Successive mutations in an antibody Fv against a Bacteroidota monooxygenase

The target is an antibiotic biosynthesis monooxygenase from Bacteroidota, and the sequence used here may be one domain of it. The binder is an antibody Fv, with its heavy chain written HC and its light chain LC. Numbering runs sequentially along each chain shown.

Target sequence: MDIFVKTITENMENKYLLHGRLTAKPGHKEVLADILIQASQLVSTAKGCKLYTVSHDKDDANSVYVTEIWENKDDHDNSLKVEGVRELIMKAMPILDGQPTKGQELEILGGTGI

Starting design: VH: QVQLVQSGAELKKPGSSVKVSCKASGYTFTDYPMNWVKQAPGQGLEWIGRIDPYDGDTHYNQDFKDKATLTVDKSTNTAYMELSSLRSEDTAVYYCARSSLGALGDWGQGTLVTVSS VL: DIQMTQSPSTLSASVGDRVTITCKASENVKKLLSWYQQKPGKAPKLLIYGANRLHTGVPSRFSGSGSGTDFTLTISSLQPDDFATYYCGQDKSKPRTFGQGTKVEVK

Modelled complex:
């Protein structure tokens, strides 16, 4: 392996990025988005939370997208312990269309605004 | 339909202790942390601490760390707060309050603890 | 500890008035701010959580706004049932802390 590539990788901060999509039952997109926005507010107090955004595609009637950046994966995994987060998960589950899918888990190699 | 029913008023002498109960119903007890709040006569609200009934984890306001002990009994859906070494400034109404969505969403009716010689 | 300062301490108003109560946090609490109503001899009752979200069963004449350090509770048209003491509380950091209260009383 090239020493240059290895040196670059070792010098970069490896923050954790999760990007996921949640699909609501018909007519429930706004409620799902609101639940996720509430979750973003609670999770903002968690150790290591750097970014938590809730988005939609205007052309997708039922899906809501979440992009999260964490100092590391352990901080993300511990965020389920934040008071109120499990309550919000329980509120979201009945209005999802099907089983939630696992999002993309990424290690951030660098960038601006991180 | 969430109900928090607290034990009755207590009249105590300085130096004694008291254990206030808060019986919960209408929800799954272990899913929501229980908080305790003090309100001295004519005064505002002061957070004492909270306990997570799922695993017994506690957080105390530093001002109450040596005064209050929080416990739960999962078999009876009851939270307890014990106040030790009672003094006249411990005279207050004490509330239990359930955390919901990050706030104190449901409150017990309050328990008056009076400490006098 | 995050200190919460309400103003005014006391407010005289008439039925039908628009009432505004402010709450200032000593540190950024983001939107993790709640409003409570308390009547004499009764427990506090949650009105608003997350700065602007109405708790279940609370009349729509109540609203909340703000983020960061400056927050407002508004009652758009005061009703007889609304004469009470109001507290803000921050939910961001432990210990939870409350404002000193604002008493809304009949003019």

The site combines helical residues (D34, Q38, Q41, L42, S44, K81, R86, E87, L88, M90 and K91) with a loop formed by V82, E83 and G84, plus T45. It is strongly charged: E83 and E87 are acidic, K81, R86 and K91 are basic, and L42, L88 and M90 offer small greasy patches. The structures are computational models, and the gains, losses and neutral effects reported are all computational estimates, not measurements.

In the starting model, HC S99 hydrogen-bonds to target E83 and HC S100 to target E87. HC L101 uses its backbone to bond E87 and rests its side chain on E87 and L88. HC Y32 and HC P33 lie against E87 and E83 respectively. On the light chain, K94 and R96 form salt bridges with E83, R53 pairs with D34 and covers Q38, K30 bonds the backbone of S44, and K31 and L32 cover Q41. Each step below is compared with the best design so far.

Step 1 combines HC P33K + Y54T + S100R with LC R53L. It ranks far worse, and the starting design is kept. The model no longer places the binder reliably, so no new contacts can be read. Before the change, HC P33 touches E83, HC S100 bonds E87, LC R53 pairs with D34, and HC Y54 has no steady contact. Leucine cannot replace arginine's charge opposite D34, which may contribute, but the four mutations are not separated.

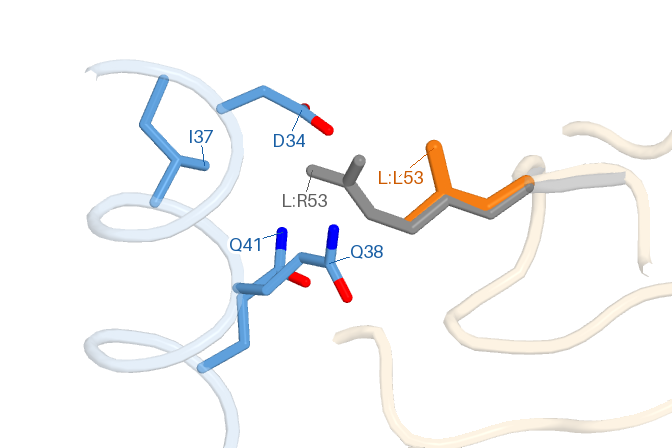
LC R53L near target residues D34, I37, Q38 and Q41, with the old side chain in gray, the new one in orange and the target in blue. The close-ups each come from a single predicted structure, whose polar contacts are dashed; some don't hold up in repeat predictions, and the text doesn't count them.

Step 2 makes four heavy-chain mutations, P33I + S99A + S100D + G102A. The result ranks far worse and is not carried forward. Again the pose is unreliable. The serines at HC 99 and HC 100 had bonded E83 and E87, while HC G102 only grazed L42. Aspartate at HC 100 brings a negative charge towards acidic E87, a likely source of repulsion, though the group cannot show which change matters most.

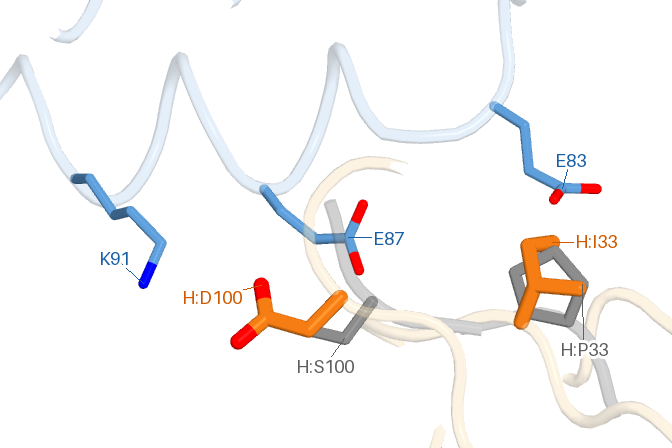
HC S100D and P33I beside target residues E83, E87 and K91.

Step 3 is a single mutation, HC L101Y. It ranks worse, so the starting design stays in place. The backbone bond to E87 survives, and the tyrosine lies against E87 and L88 as leucine did, while also reaching K91. The contacts therefore do not explain the drop.

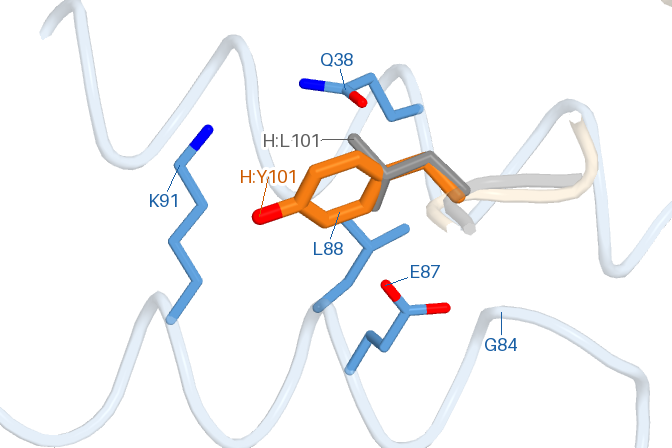
HC L101Y among target residues Q38, G84, E87, L88 and K91.

Step 4 joins HC L101Y to Y54Q + S99G + G102I. This set ranks far worse and is dropped. The model has no dependable arrangement for it. In the starting design HC S99 bonds E83, HC L101 covers E87 and L88, and HC G102 sits close to L42. Glycine at HC 99 has no side chain with which to keep the bond to E83, which could plausibly hurt, but it is not tested alone.

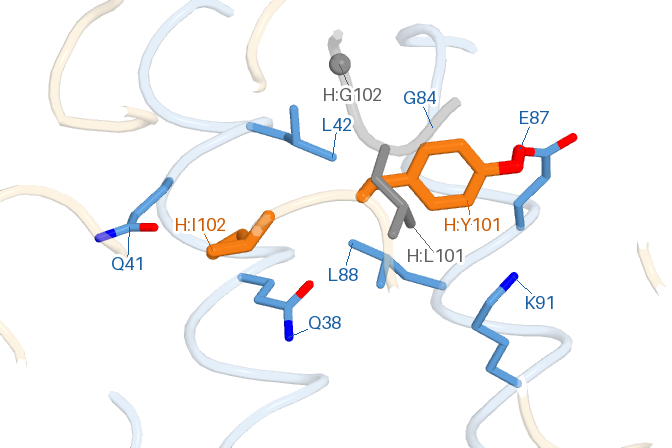
HC L101Y and G102I with target residues Q38, Q41, L42, G84, E87, L88 and K91.

Step 5 combines HC R50M + Y54L + L101Y with LC K30I. It ranks better and becomes the best design so far. HC M50 now rests on E83, where R50 had no steady contact, and HC L54 lightly meets R86. HC Y101 keeps the backbone bond to E87 and the packing on E87 and L88. Two salt bridges appear from residues that are not mutated: HC D52 with R86 and HC D55 with K81. There are costs, since LC I30 loses the bond to the backbone of S44, and HC P33 and LC K31 lose their packing. The new charge pairs may outweigh these losses, but the credit belongs to the group. HC L101Y, unfavorable alone, is tolerated in this company.

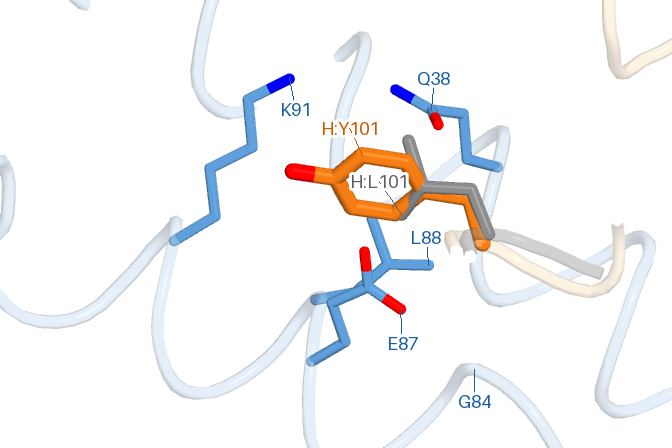
HC L101Y, as part of the four-mutation set, near target residues Q38, G84, E87, L88 and K91.

Step 6 applies HC M50R + Y101H, returning position 50 to its original arginine. It ranks far worse, and the step 5 design is retained. The confident placement is lost, and with it any clear view of what replaces the packing of HC M50 on E83 and of HC Y101 on E87 and L88. Histidine is smaller than tyrosine and may cover less of this surface, but the pair leaves the cause open.

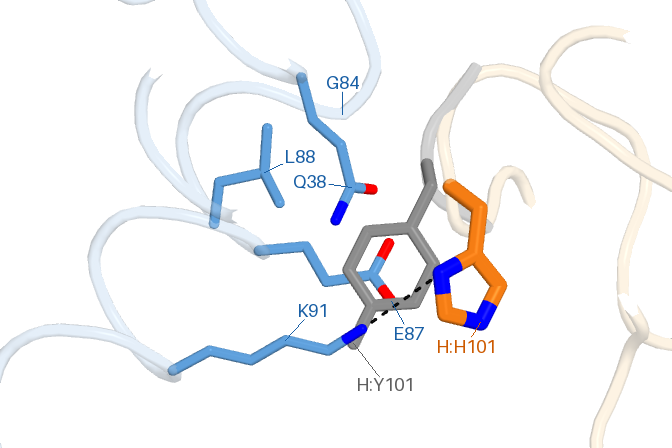
HC Y101H beside target residues Q38, G84, E87, L88 and K91.

Step 7 tries HC L54D + S99G + Y101H + G102I. This also ranks far worse and is set aside. No trustworthy pose emerges. HC S99 had bonded E83, HC Y101 had covered E87 and L88, HC L54 had brushed R86, and HC G102 had sat near L42, E83 and G84. The glycine cannot supply the serine's hydroxyl, one possible reason among several.

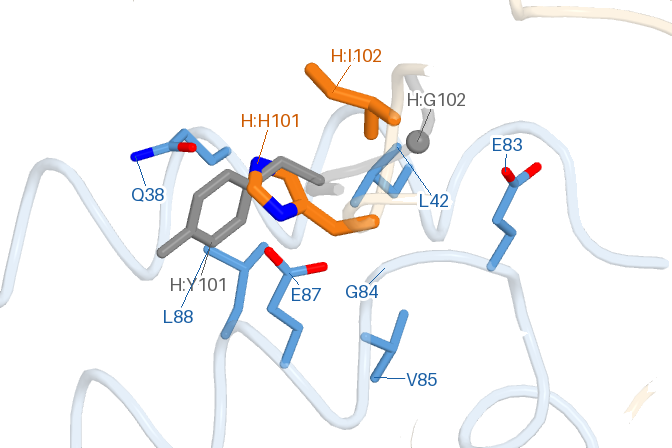
HC Y101H and G102I close to target residues Q38, L42, E83, G84, V85, E87 and L88.

Step 8 changes one residue, HC S100H. It ranks better and replaces the step 5 design. Since the mutation is alone, the predicted gain can be assigned to it, yet its own contact hardly changes: serine and histidine both make only a light touch on E87. Elsewhere, HC N35 gains a hydrogen bond to E83 and LC I30 packs on Q41. The benefit may therefore be indirect.

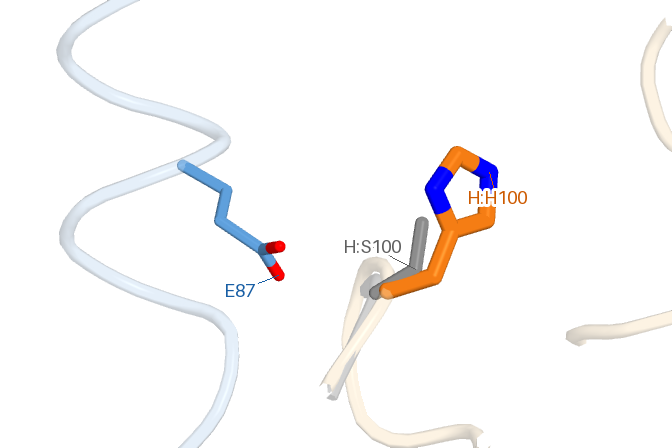
HC S100H facing target residue E87.

Step 9 pairs HC S99N + G102Y with LC L32Y + K92L. It ranks far worse, leaving the step 8 design as the reference. The model cannot settle on a pose. HC S99 had bonded E83, LC L32 had covered Q41 and L42, and LC K92 had only grazed T45. Tyrosine is far larger than glycine, so crowding at HC 102 is a reasonable suspicion, not a demonstrated cause.

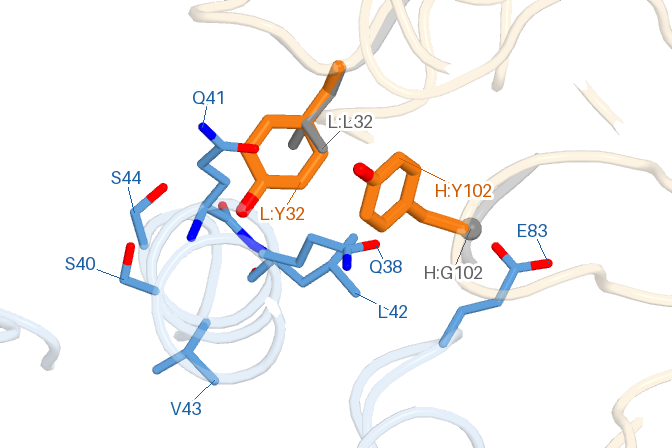
LC L32Y and HC G102Y near target residues Q38, S40, Q41, L42, V43, S44 and E83.

Step 10 carries HC M50N + L54E + H100Y + G102N. The outcome is far worse, and nothing is kept. With the pose uncertain, only the former contacts are informative: HC M50 on E83, and light touches from HC L54 to R86, HC H100 to E87 and HC G102 to its neighbors. Polar asparagine may suit the packing role of methionine poorly, but the other three mutations confound this.

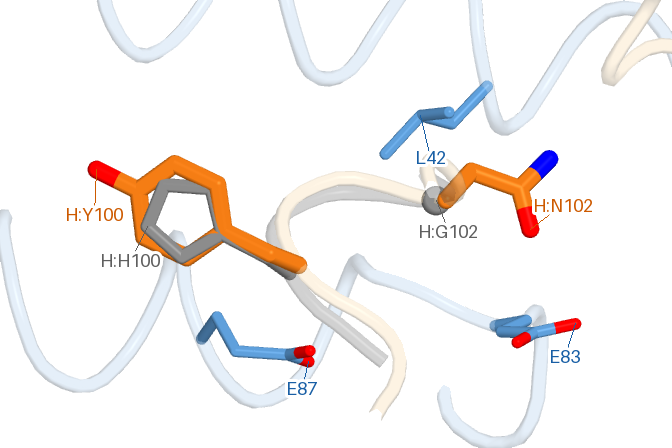
HC G102N and H100Y beside target residues L42, E83 and E87.

Step 11 consists of HC D52S + L54I. It ranks far worse, and the step 8 design remains. Here contacts can still be compared. HC D52 loses its salt bridge with R86, and serine finds no steady replacement; HC I54 also loses the light touch on R86. The backbone bond from HC T30 to R86, the HC N35 bond to E83 and the HC M50 packing on E83 disappear too. Serine carries no charge to pair with arginine, which probably matters, although the two mutations are not isolated.

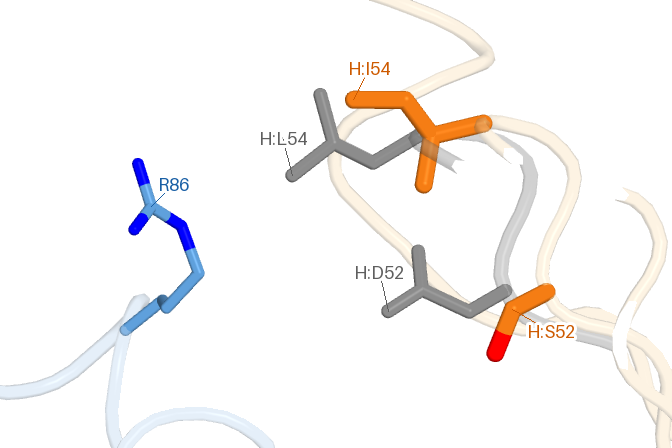
HC D52S and L54I around target residue R86.

Step 12 introduces HC D52W + H100R + Y101F + G102D. It ranks far worse and is rejected. The interface is no longer modelled with confidence. Until now HC D52 had paired with R86, HC Y101 had packed on E87, L88 and K91, and HC H100 had lightly touched E87. Tryptophan, like serine, cannot supply the negative charge that HC D52 offers R86, which may be part of the problem in this mixed set.

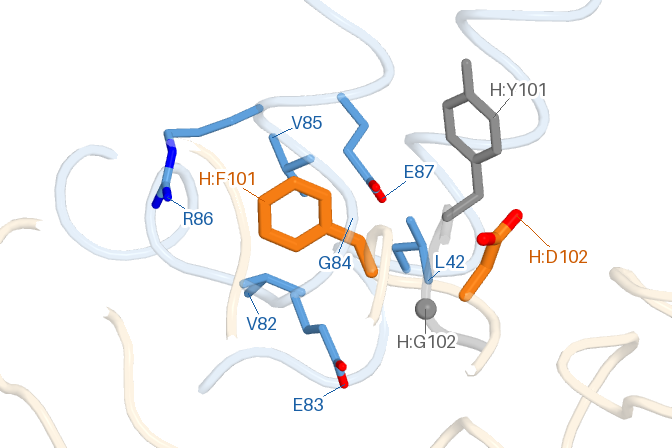
HC Y101F and G102D near target residues L42, V82, E83, G84, V85, R86 and E87.

Step 13 couples HC P33Y with LC K92H. It ranks better and becomes the best design so far. HC P33 had only skimmed E83 and R86, whereas the tyrosine side chain bonds the backbone of K81 and packs on K81 and E83. LC H92 makes a backbone bond to T45 and packs there, where lysine had merely grazed it. HC D57 gains a salt bridge with K81, while HC S99 gives up its bond to E83. Tyrosine's larger, aromatic and polar side chain plausibly helps, but the pair shares the credit.

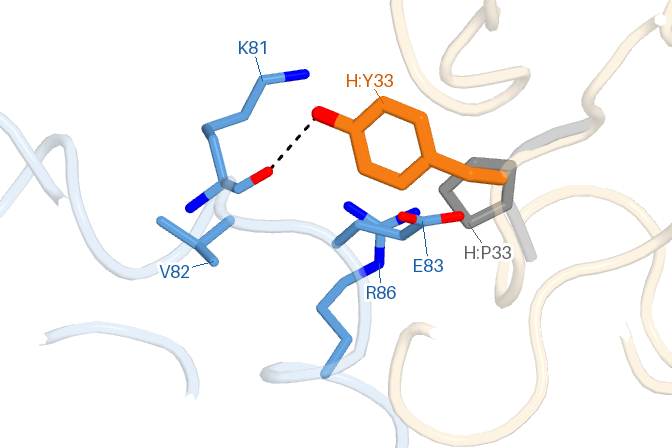
HC P33Y with target residues K81, V82, E83 and R86.

Step 14 brings together HC D31I + Y32L + G102H and LC H92L. It ranks worse, so the step 13 design stands. HC I31 adds a backbone bond and packing at R86 while keeping M90, and HC H102 packs on L42. LC L92 retains both the backbone bond and the packing at T45. Against that, HC L32 loses M90, HC N35 loses its bond to E83, and LC L32 loses L42. HC S99 exchanges its bond to E87 for one to E83, and HC H100 gains a bond to E87. With gains and losses mixed, the contacts do not give a clear reason.

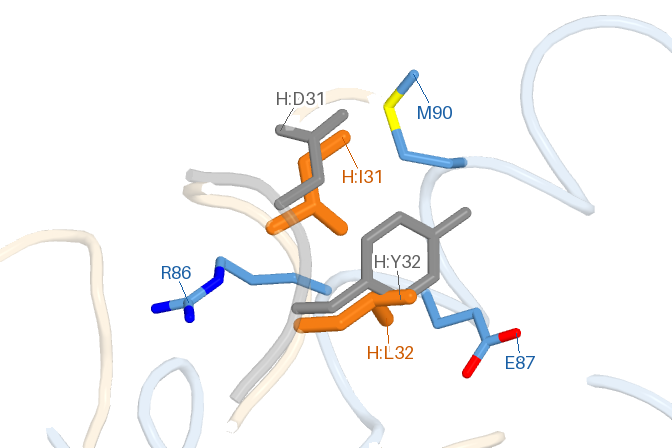
HC D31I and Y32L beside target residues R86, E87 and M90.

Step 15 tests HC D52L + Y101L with LC L32F + R53K. It ranks far worse and is not adopted. The pose becomes unreliable. HC D52 had formed salt bridges with both K81 and R86, and leucine has no charge to do so, a probable handicap. LC K53 keeps a positive charge, yet that does not rescue the group, whose separate effects remain unknown.

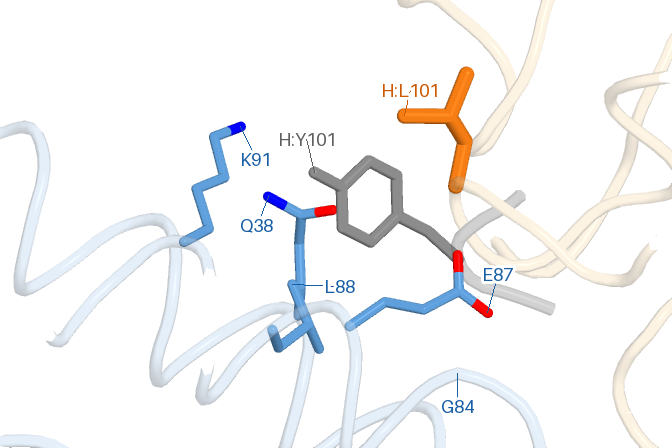
HC Y101L among target residues Q38, G84, E87, L88 and K91.

The overall best is therefore the step 13 design, which ranks far better than the start. It carries HC P33Y + R50M + Y54L + S100H + L101Y and LC K30I + K92H.

Best design: VH: QVQLVQSGAELKKPGSSVKVSCKASGYTFTDYYMNWVKQAPGQGLEWIGMIDPLDGDTHYNQDFKDKATLTVDKSTNTAYMELSSLRSEDTAVYYCARSHYGALGDWGQGTLVTVSS VL: DIQMTQSPSTLSASVGDRVTITCKASENVIKLLSWYQQKPGKAPKLLIYGANRLHTGVPSRFSGSGSGTDFTLTISSLQPDDFATYYCGQDHSKPRTFGQGTKVEVK

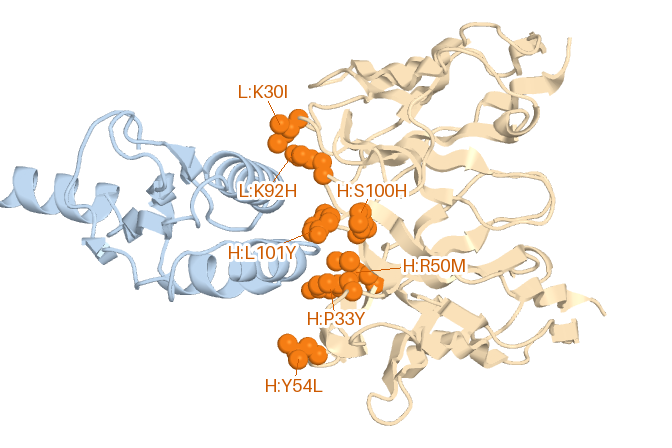
The whole complex, with the target in pale blue, the binder in pale orange and the side chains that differ from the start as orange spheres.

Taken together, the predictions favor a binder that answers this target's charges on both sides of the site. Towards K81 and R86, they favor acidic side chains at HC 52, 55 and 57; every replacement of HC D52 ranks far worse, though always with other mutations. Towards E83, LC K94 and R96 supply positive charge in both the starting and final models. LC R53 does the same for D34, and leucine and lysine there appear only in failing groups.

Around these pairs, the favored side chains are tyrosine at HC 33, methionine at HC 50, leucine at HC 54 and leucine at LC 32. Tyrosine at HC 101 depends on context: it ranks worse alone in the starting design but belongs to the improved set, and later replacements with histidine, phenylalanine or leucine all fall within groups that rank far worse. Histidine at HC 100 has the clearest support, being tested alone, although its contacts do not explain why. At LC 92, histidine arrives with a gain, but leucine can make the same listed contacts.

The predictions also advise caution at HC 99 and HC 102. Every group that changes the serine or the glycine there ranks worse or far worse, so keeping the small hydroxyl and the minimal side chain is the safer choice. None of those mutations is tested alone, and these remain modelled preferences rather than proof of binding.